# Editing a minibinder against a bacterial CPCC family cysteine-rich protein

The target: MIQSSSVCCPCCGHRTLRERGAFEICPVCFWQDDGQDEHNAAESLGGPNEISLSEGRSNYKLFGASRRQDLTHVRLPRPDERVGDA

The starting binder, 89 residues long: MSREDLALLIFRKLLVGESASHKMVNEALDEFLKIPGLSNRERFELVDAVFEELVEEYAKISIFAAKKADGLRKEIKRRMKKIFKKLAQ

Computed backbone of the complex, before any changes:
């Protein structure tokens, strides 16, 4: 069965998830989406990623993964996953 | 059926599909907490033991499957800590 359109990972911003808040792992940045968003992004909730969404976003910008230990598992986004190409 | 086997049955449901909603996580935790004869410490130990087994099982499929299992272990423990903290008040 064909899946519905992808939604954006809150950490890296790429269109890599099927739905928000379903504990899916983003293949680009390795963030596990527990549903964190702008309302609680600065909070370290102790969930599956252990770090805050804000920290994961900063890490992605700095070295390309949500956490350093995940660097060997991440990949560059595919063209169909990228949002806002100029 | 042992407590370990029952806990495996309960938590494996979260890993069968590609997604595990917050509702599914809460339902699994509610079922787990109904298992009688366990102290709070024993419940944390059992969660760790069951998910260690699930992580090893799912690592044979992929690193993504193993990561999902390990992340759900952390989430279950986080929710249990909140429940037990409230009950102690």
């Amino acid at each position: 069965m064909i899946q519905s359109s992808s939604v954006c990972c809150p950490c890296c911003g790429h269109r890599t998830l099927r739905e928000r808040g379903a504990f899916e792992i983003c293949p680009v940045c390795f963030w596990q989406d527990d549903g964190q968003d702008e309302h609680n992004a600065a909070e370290s909730l102790g969930g599956p990623n252990e770090i805050s969404l804000s920290e994961g976003r900063s890490n992605y910008k700095l070295f390309g993964a949500s956490r350093r230990q995940d660097l060997t598992h991440v990949r560059l986004p595919r063209p169909d996953e990228r949002v806002g190409d100029a | 059926m042992s407590r370990e086997d029952l806990a495996l049955l309960i938590f494996r449901k979260l890993l069968v599909g590609e997604s595990a909603s917050h509702k599914m996580v809460n339902e699994a935790l509610d079922e787990f907490l109904k298992i009688p004869g366990l102290s709070n410490r024993e419940r944390f130990e059992l969660v760790d033991a069951v998910f260690e087994e699930l992580v090893e099982e799912y690592a044979k499929i992929s690193i993504f499957a193993a990561k999902k299992a390990d992340g759900l272990r952390k989430e279950i423990k986080r929710r249990m800590k909140k429940i037990f903290k409230k009950l102690a008040q």

The site combined target strand residues, including Phe23, Ile25, Phe30 and Gln32, with neighboring loops. The binder approached it with helices 2 and 4 and the loop preceding helix 2. Binder His22, Val25, Leu72 and Glu75 surrounded target Phe23, while binder Phe64 and Lys67 lay against target Ile25 and Phe30. Salt bridges joined binder Glu18 to target Arg18, and binder Lys74 to target Glu50.

All structures and binding effects here were computed, and none was measured. We compare each variant with the parent, the best design up to that point.

## Val25Tyr

Val25Tyr ranked far lower than the starting design. In helix 2, the valine had rested against target Phe23, and with tyrosine the complex could not be modelled reliably. The larger ring probably did not fit the space, and the edit was dropped.

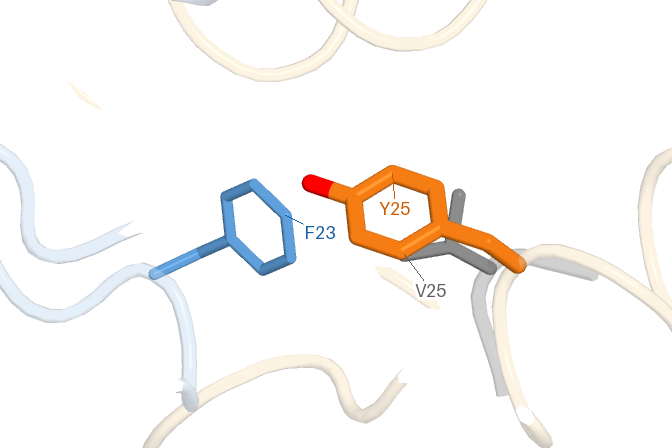
Val25Tyr laid onto the parent's pose beside target Phe23, with the old side chain gray, the new one orange and target residues blue. Only one of the repeated predictions is pictured each time, with dashes for its possible hydrogen bonds; only those that persist from model to model count as bonds in the text.

## Phe64Tyr and Leu72Ile

With Phe64Tyr and Leu72Ile, both in helix 4, computed binding went down. Position 64 still met target Ile25, Pro27 and Phe30, and position 72 still met target Phe23, so the contacts offered no explanation. Either the added hydroxyl or isoleucine's branching near the backbone may have been costly. Neither edit was kept.

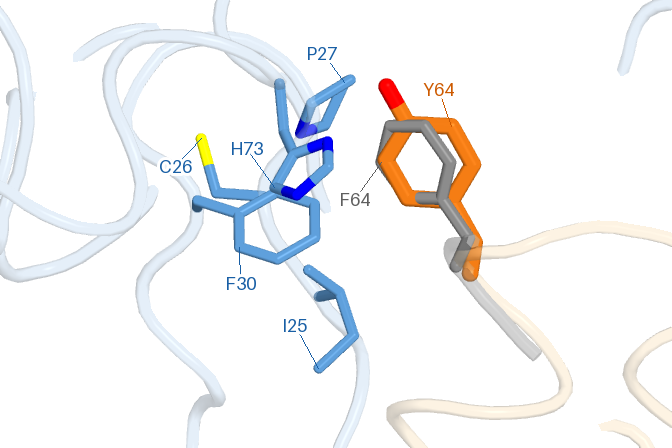
Phe64Tyr among target Ile25, Pro27, Phe30 and His73.

## Glu18Lys and Gly71Ala

Together, Glu18Lys and Gly71Ala were predicted to be strongly deleterious, and no dependable complex emerged. Lysine put a positive charge where the loop's glutamate had paired with target Arg18. Alanine added a methyl group in helix 4, where glycine had just grazed target Gln32 and Pro48. Repulsion, crowding or both could have been responsible, and the parent stood.

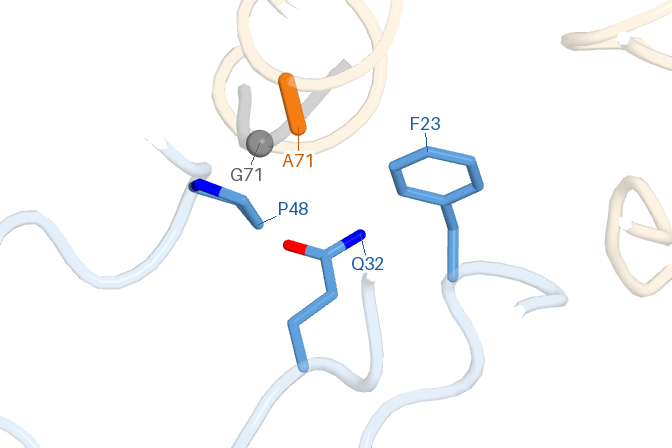
Gly71Ala near target Phe23, Gln32 and Pro48.

## Glu75Asp

The predicted effect of Glu75Asp was negative. Like glutamate, the shorter acid in helix 4 touched target Phe23 and sat near the like charge of target Asp34. Binder Arg78 even gained a salt bridge to Asp34 and contact with target Gly47. Perhaps aspartate's poorer helix propensity outweighed those gains. Glutamate stayed.

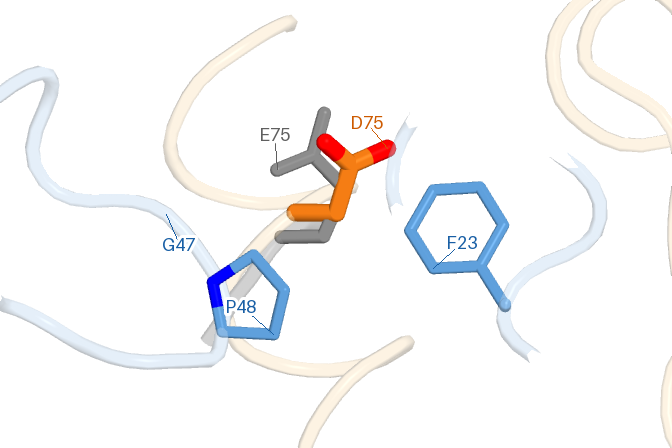
Glu75Asp with target Phe23, Gly47 and Pro48.

## His22Lys and Lys68Thr

Combining His22Lys with Lys68Thr sent computed binding sharply down. The histidine in helix 2 had leaned on target Phe23 and hydrogen-bonded to the backbone of target Asp34, whereas Lys68 in helix 4 had only brushed target Phe23, Ile25 and Gln32. The variant's placement was too uncertain to assign blame, and it was discarded.

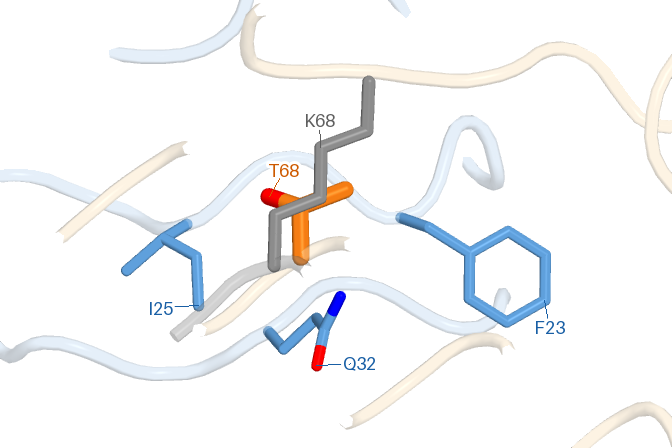
Lys68Thr facing target Phe23, Ile25 and Gln32.

## Lys68Phe

Lys68Phe ranked higher. The lysine's glancing contacts gave way to a ring settled against target Phe23, and binder Lys67 and Lys74 each gained a hydrogen bond to the backbone of target Pro48. An aromatic group likely suited this nonpolar surface better than a flexible, charged chain. This variant became the parent.

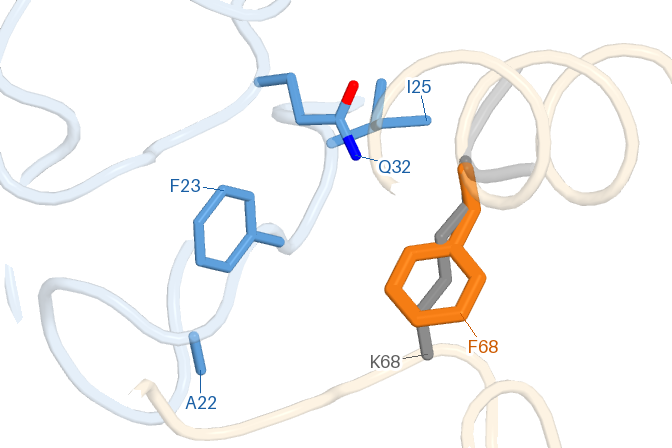
Lys68Phe beside target Ala22, Phe23, Ile25 and Gln32.

## Gly71Lys

Gly71Lys was computed to be highly unfavorable. Glycine had let helix 4 pass close to target Gln32 and Pro48, and with lysine no binding arrangement was trustworthy. This single edit suggests there was little room for a side chain, which would also fit the earlier alanine variant. Glycine was retained.

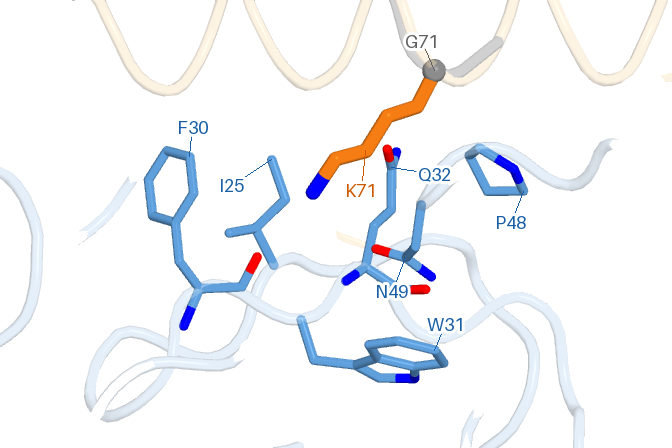
Gly71Lys laid onto the parent's pose, near target Phe30, Trp31, Gln32 and Pro48.

## Glu4Arg

For Glu4Arg, in helix 1, the predicted effect was positive. Neither side chain made lasting contact with the target. Elsewhere, binder Ser19 gained contact with target Ala22, and binder Lys74 lost its hydrogen bond to target Pro48. Those shifts did not clearly explain the gain, which may have been indirect. Arg4 joined Phe68 in the parent.

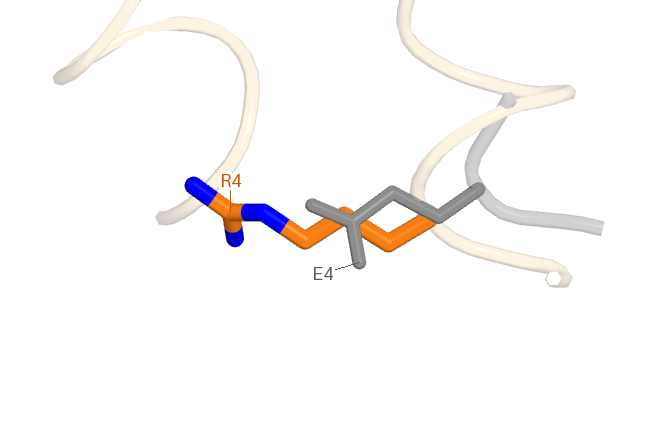
Glu4Arg, with no target residue close enough to draw.

## His22Gln and Phe44Leu

His22Gln with Phe44Leu was predicted to be beneficial. Glutamine preserved histidine's contact with target Phe23 and its hydrogen bond to the Asp34 backbone, and added another to the backbone of target Gly21. Binder Glu18 also regained its salt bridge to target Arg18, which had lapsed in the parent.

Position 44, in helix 3, had no consistent target contact before or after. A flexible amide reaching two backbone sites is an appealing explanation, but leucine could have helped through the binder's fold. Both edits were carried forward.

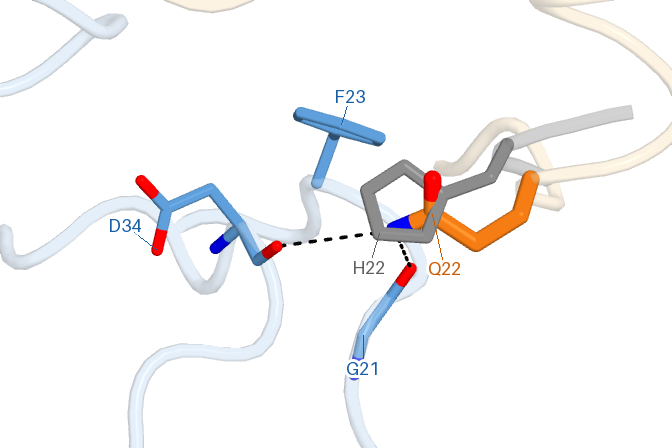
His22Gln with target Gly21, Phe23 and Asp34.

## Val16Glu

Val16Glu left computed binding about the same. Neither valine nor glutamate engaged the target from this loop position, so the new charge presumably had little to act on. The parent was unchanged.

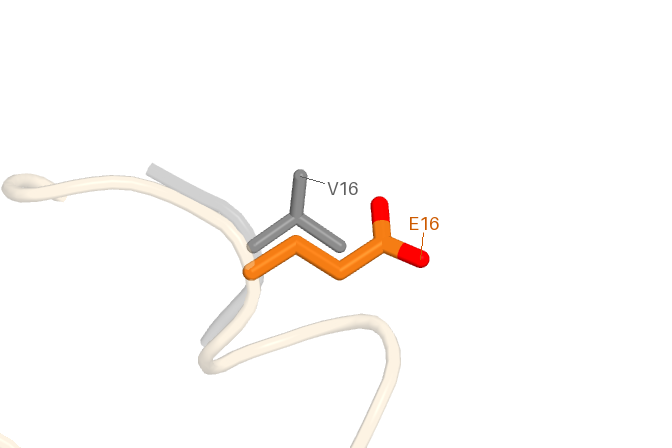
Val16Glu, with no target residue within drawing range.

## Leu6Lys and Ile76Met

The pair Leu6Lys and Ile76Met was predicted to be neutral. These positions, in helices 1 and 4 respectively, made no regular target contact with either old or new side chains, which probably explains the indifference. Neither edit was adopted.

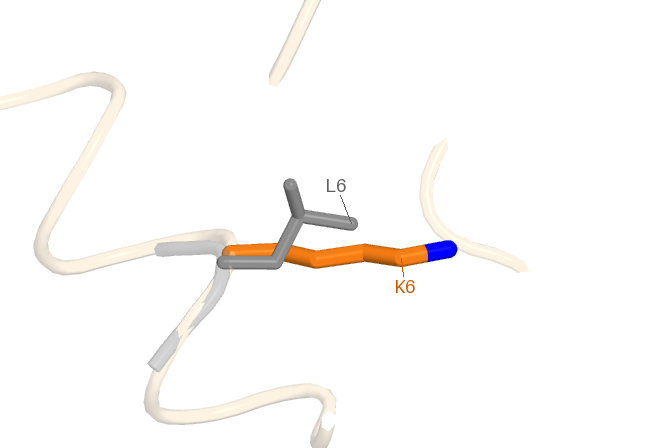
Leu6Lys, too far from the target for any of its residues to appear.

## Ser19Pro

Ser19Pro ranked lower. Serine had touched target Ala22, and proline touched both Ala22 and target Arg18, but the neighboring binder Glu18 lost its salt bridge to that arginine. Proline restricts the backbone and removes an amide hydrogen, so it may have held the loop in a less suitable shape. Serine remained.

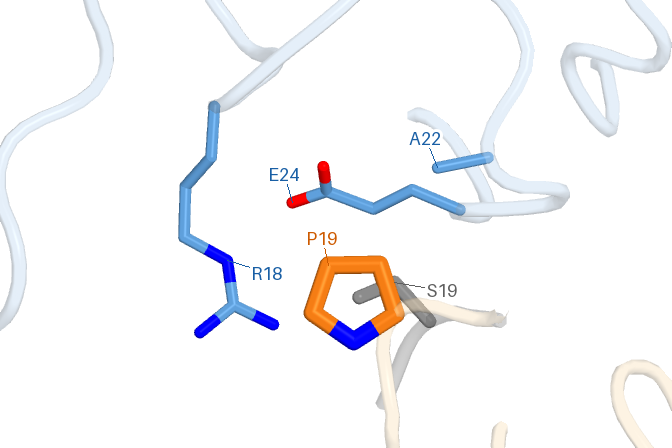
Ser19Pro near target Arg18, Ala22 and Glu24.

## Phe64Lys

Phe64Lys had essentially no predicted effect. Lysine kept the ring's contacts with target Ile25 and Phe30, probably through its hydrocarbon stem, but lost target Pro27.

Other interactions were traded. Binder Lys67 lost its hydrogen bond to target Pro48 and gained a salt bridge to target Asp70, while binder Phe68 gained a backbone hydrogen bond to target Gln32. Binder Glu18 lost its salt bridge and lay near negatively charged target Glu24. These changes may have balanced out, and Phe64 stayed.

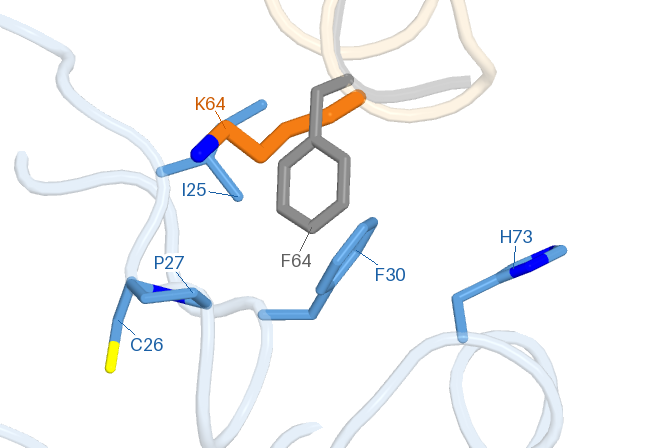
Lys64 from the Phe64Lys edit, shown with target Ile25, Pro27, Phe30 and His73.

## Arg78Ile

Arg78Ile ranked about level with the parent. Both side chains met target Gly46 from helix 4, and binder Lys74 picked up contact with target Gly47. The arginine's charge therefore seemed dispensable, but the edit was not carried forward.

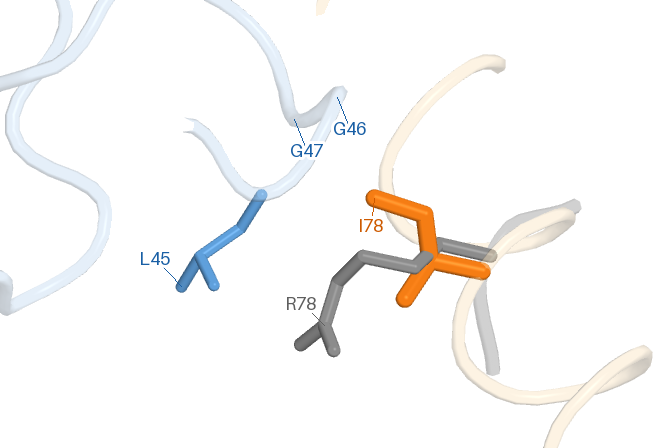
Arg78Ile alongside target Leu45, Gly46 and Gly47.

## Leu72Lys and Glu75His

Leu72Lys plus Glu75His had a large negative predicted effect. Both original side chains had lain against target Phe23, and the variant could not be placed with confidence. Putting a charge where leucine had covered the ring was a plausible cause, although histidine's share was unknown. Both edits were set aside.

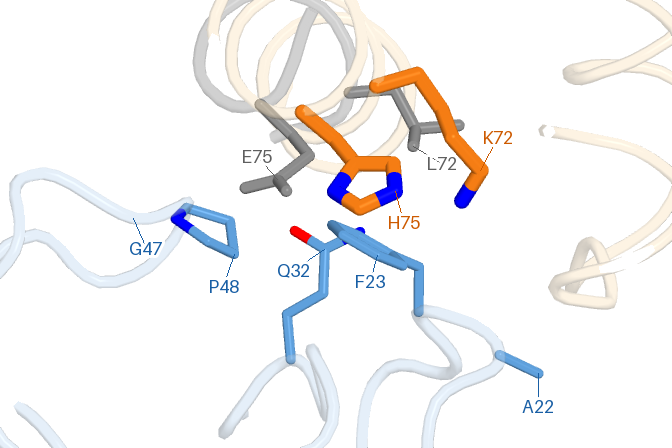
Leu72Lys and Glu75His with target Phe23, Gln32, Gly47 and Pro48.

## Gln22His and Phe68Arg

Computed binding fell steeply with Gln22His and Phe68Arg. Histidine kept the Phe23 contact and Asp34 hydrogen bond, but touched target Gly21 without glutamine's hydrogen bond. Arginine traded the ring-to-ring contact with target Phe23 for a hydrogen bond to its backbone, along with contact with target Ile25 and a backbone hydrogen bond to target Gln32.

Binder Lys67 also lost contact with target Ile25, while binder Ser19 gained target Glu24. The new polar interactions apparently could not replace what was lost, though the two edits' effects could not be separated. The parent stood.

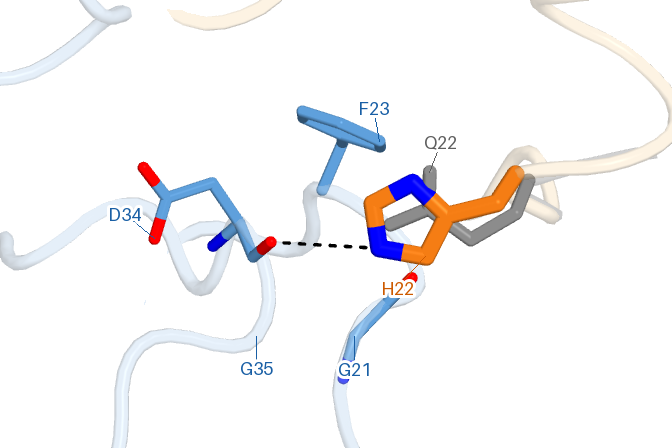
Gln22His near target Gly21, Phe23 and Asp34.

## Gln22Lys and Phe68Leu

Gln22Lys with Phe68Leu was computed to be unfavorable. Lysine merely skimmed target Gly21, giving up both backbone hydrogen bonds and the Phe23 contact. Leucine still met target Phe23 and also reached target Ile25. Among other shifts, binder Glu18 approached the like charge of target Glu24, and binder Lys74 loosened its contact with target Glu50. The losses at position 22 offered the readiest explanation, but leucine was never tested alone. Neither edit was kept.

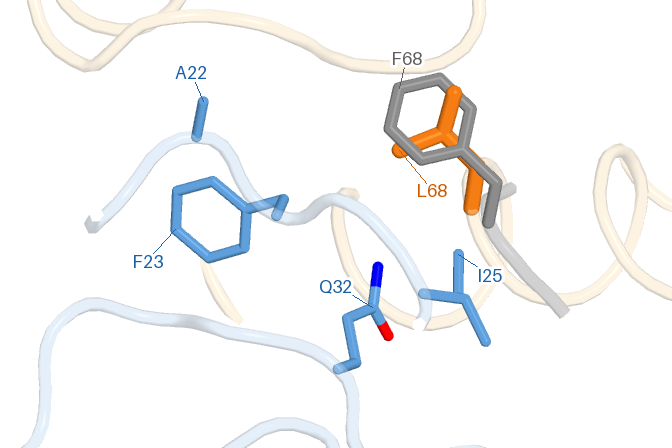
Phe68Leu beside target Ala22, Phe23, Ile25 and Gln32.

## The resulting design and the target's preferences

The best design carried Glu4Arg, His22Gln, Phe44Leu and Lys68Phe. It ranked far higher than the start, with a confidently predicted interface.

Its sequence: MSRRDLALLIFRKLLVGESASQKMVNEALDEFLKIPGLSNRERLELVDAVFEELVEEYAKISIFAAKFADGLRKEIKRRMKKIFKKLAQ

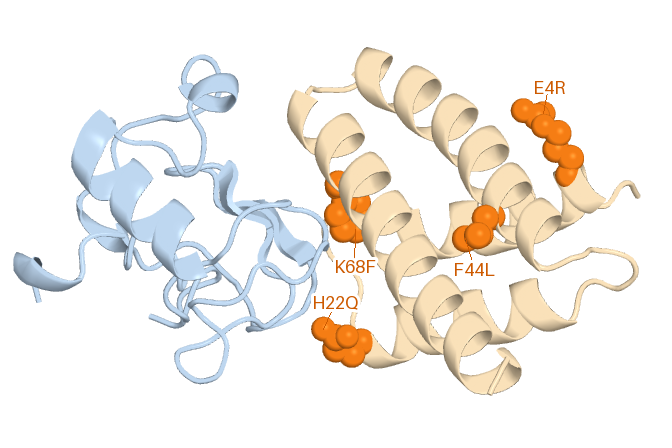
The final complex, with the target pale blue, the binder pale orange and side chains that differ from the start as orange spheres.

So what did this target want? The predictions favored a close-fitting collar around target Phe23, made of binder Gln22, Val25, Phe68, Leu72 and Glu75. Phenylalanine at 68 had the clearest support, having been introduced alone. Position 25 favored compact valine over tyrosine, and 75 favored glutamate over aspartate. Paired edits suggested leucine at 72 and, at 22, a neutral amide able to bond to the backbone of target Gly21 and Asp34.

Beyond that collar, the predictions favored glycine at binder position 71 and serine over proline at 19. Binder positions 64 and 67 covered target Ile25 and Phe30, with either phenylalanine or lysine serving at 64. Binder Glu18 and Lys74 supplied complementary charges for target Arg18 and Glu50, though neither was edited alone. Arg4 helped for unclear reasons, while 16 and 78 tolerated the replacements tried.

What the predictions argued against was bulk at 25 or 71, a proline at 19 and, more tentatively, positive charges at 22, 68 or 72, in the collar around target Phe23.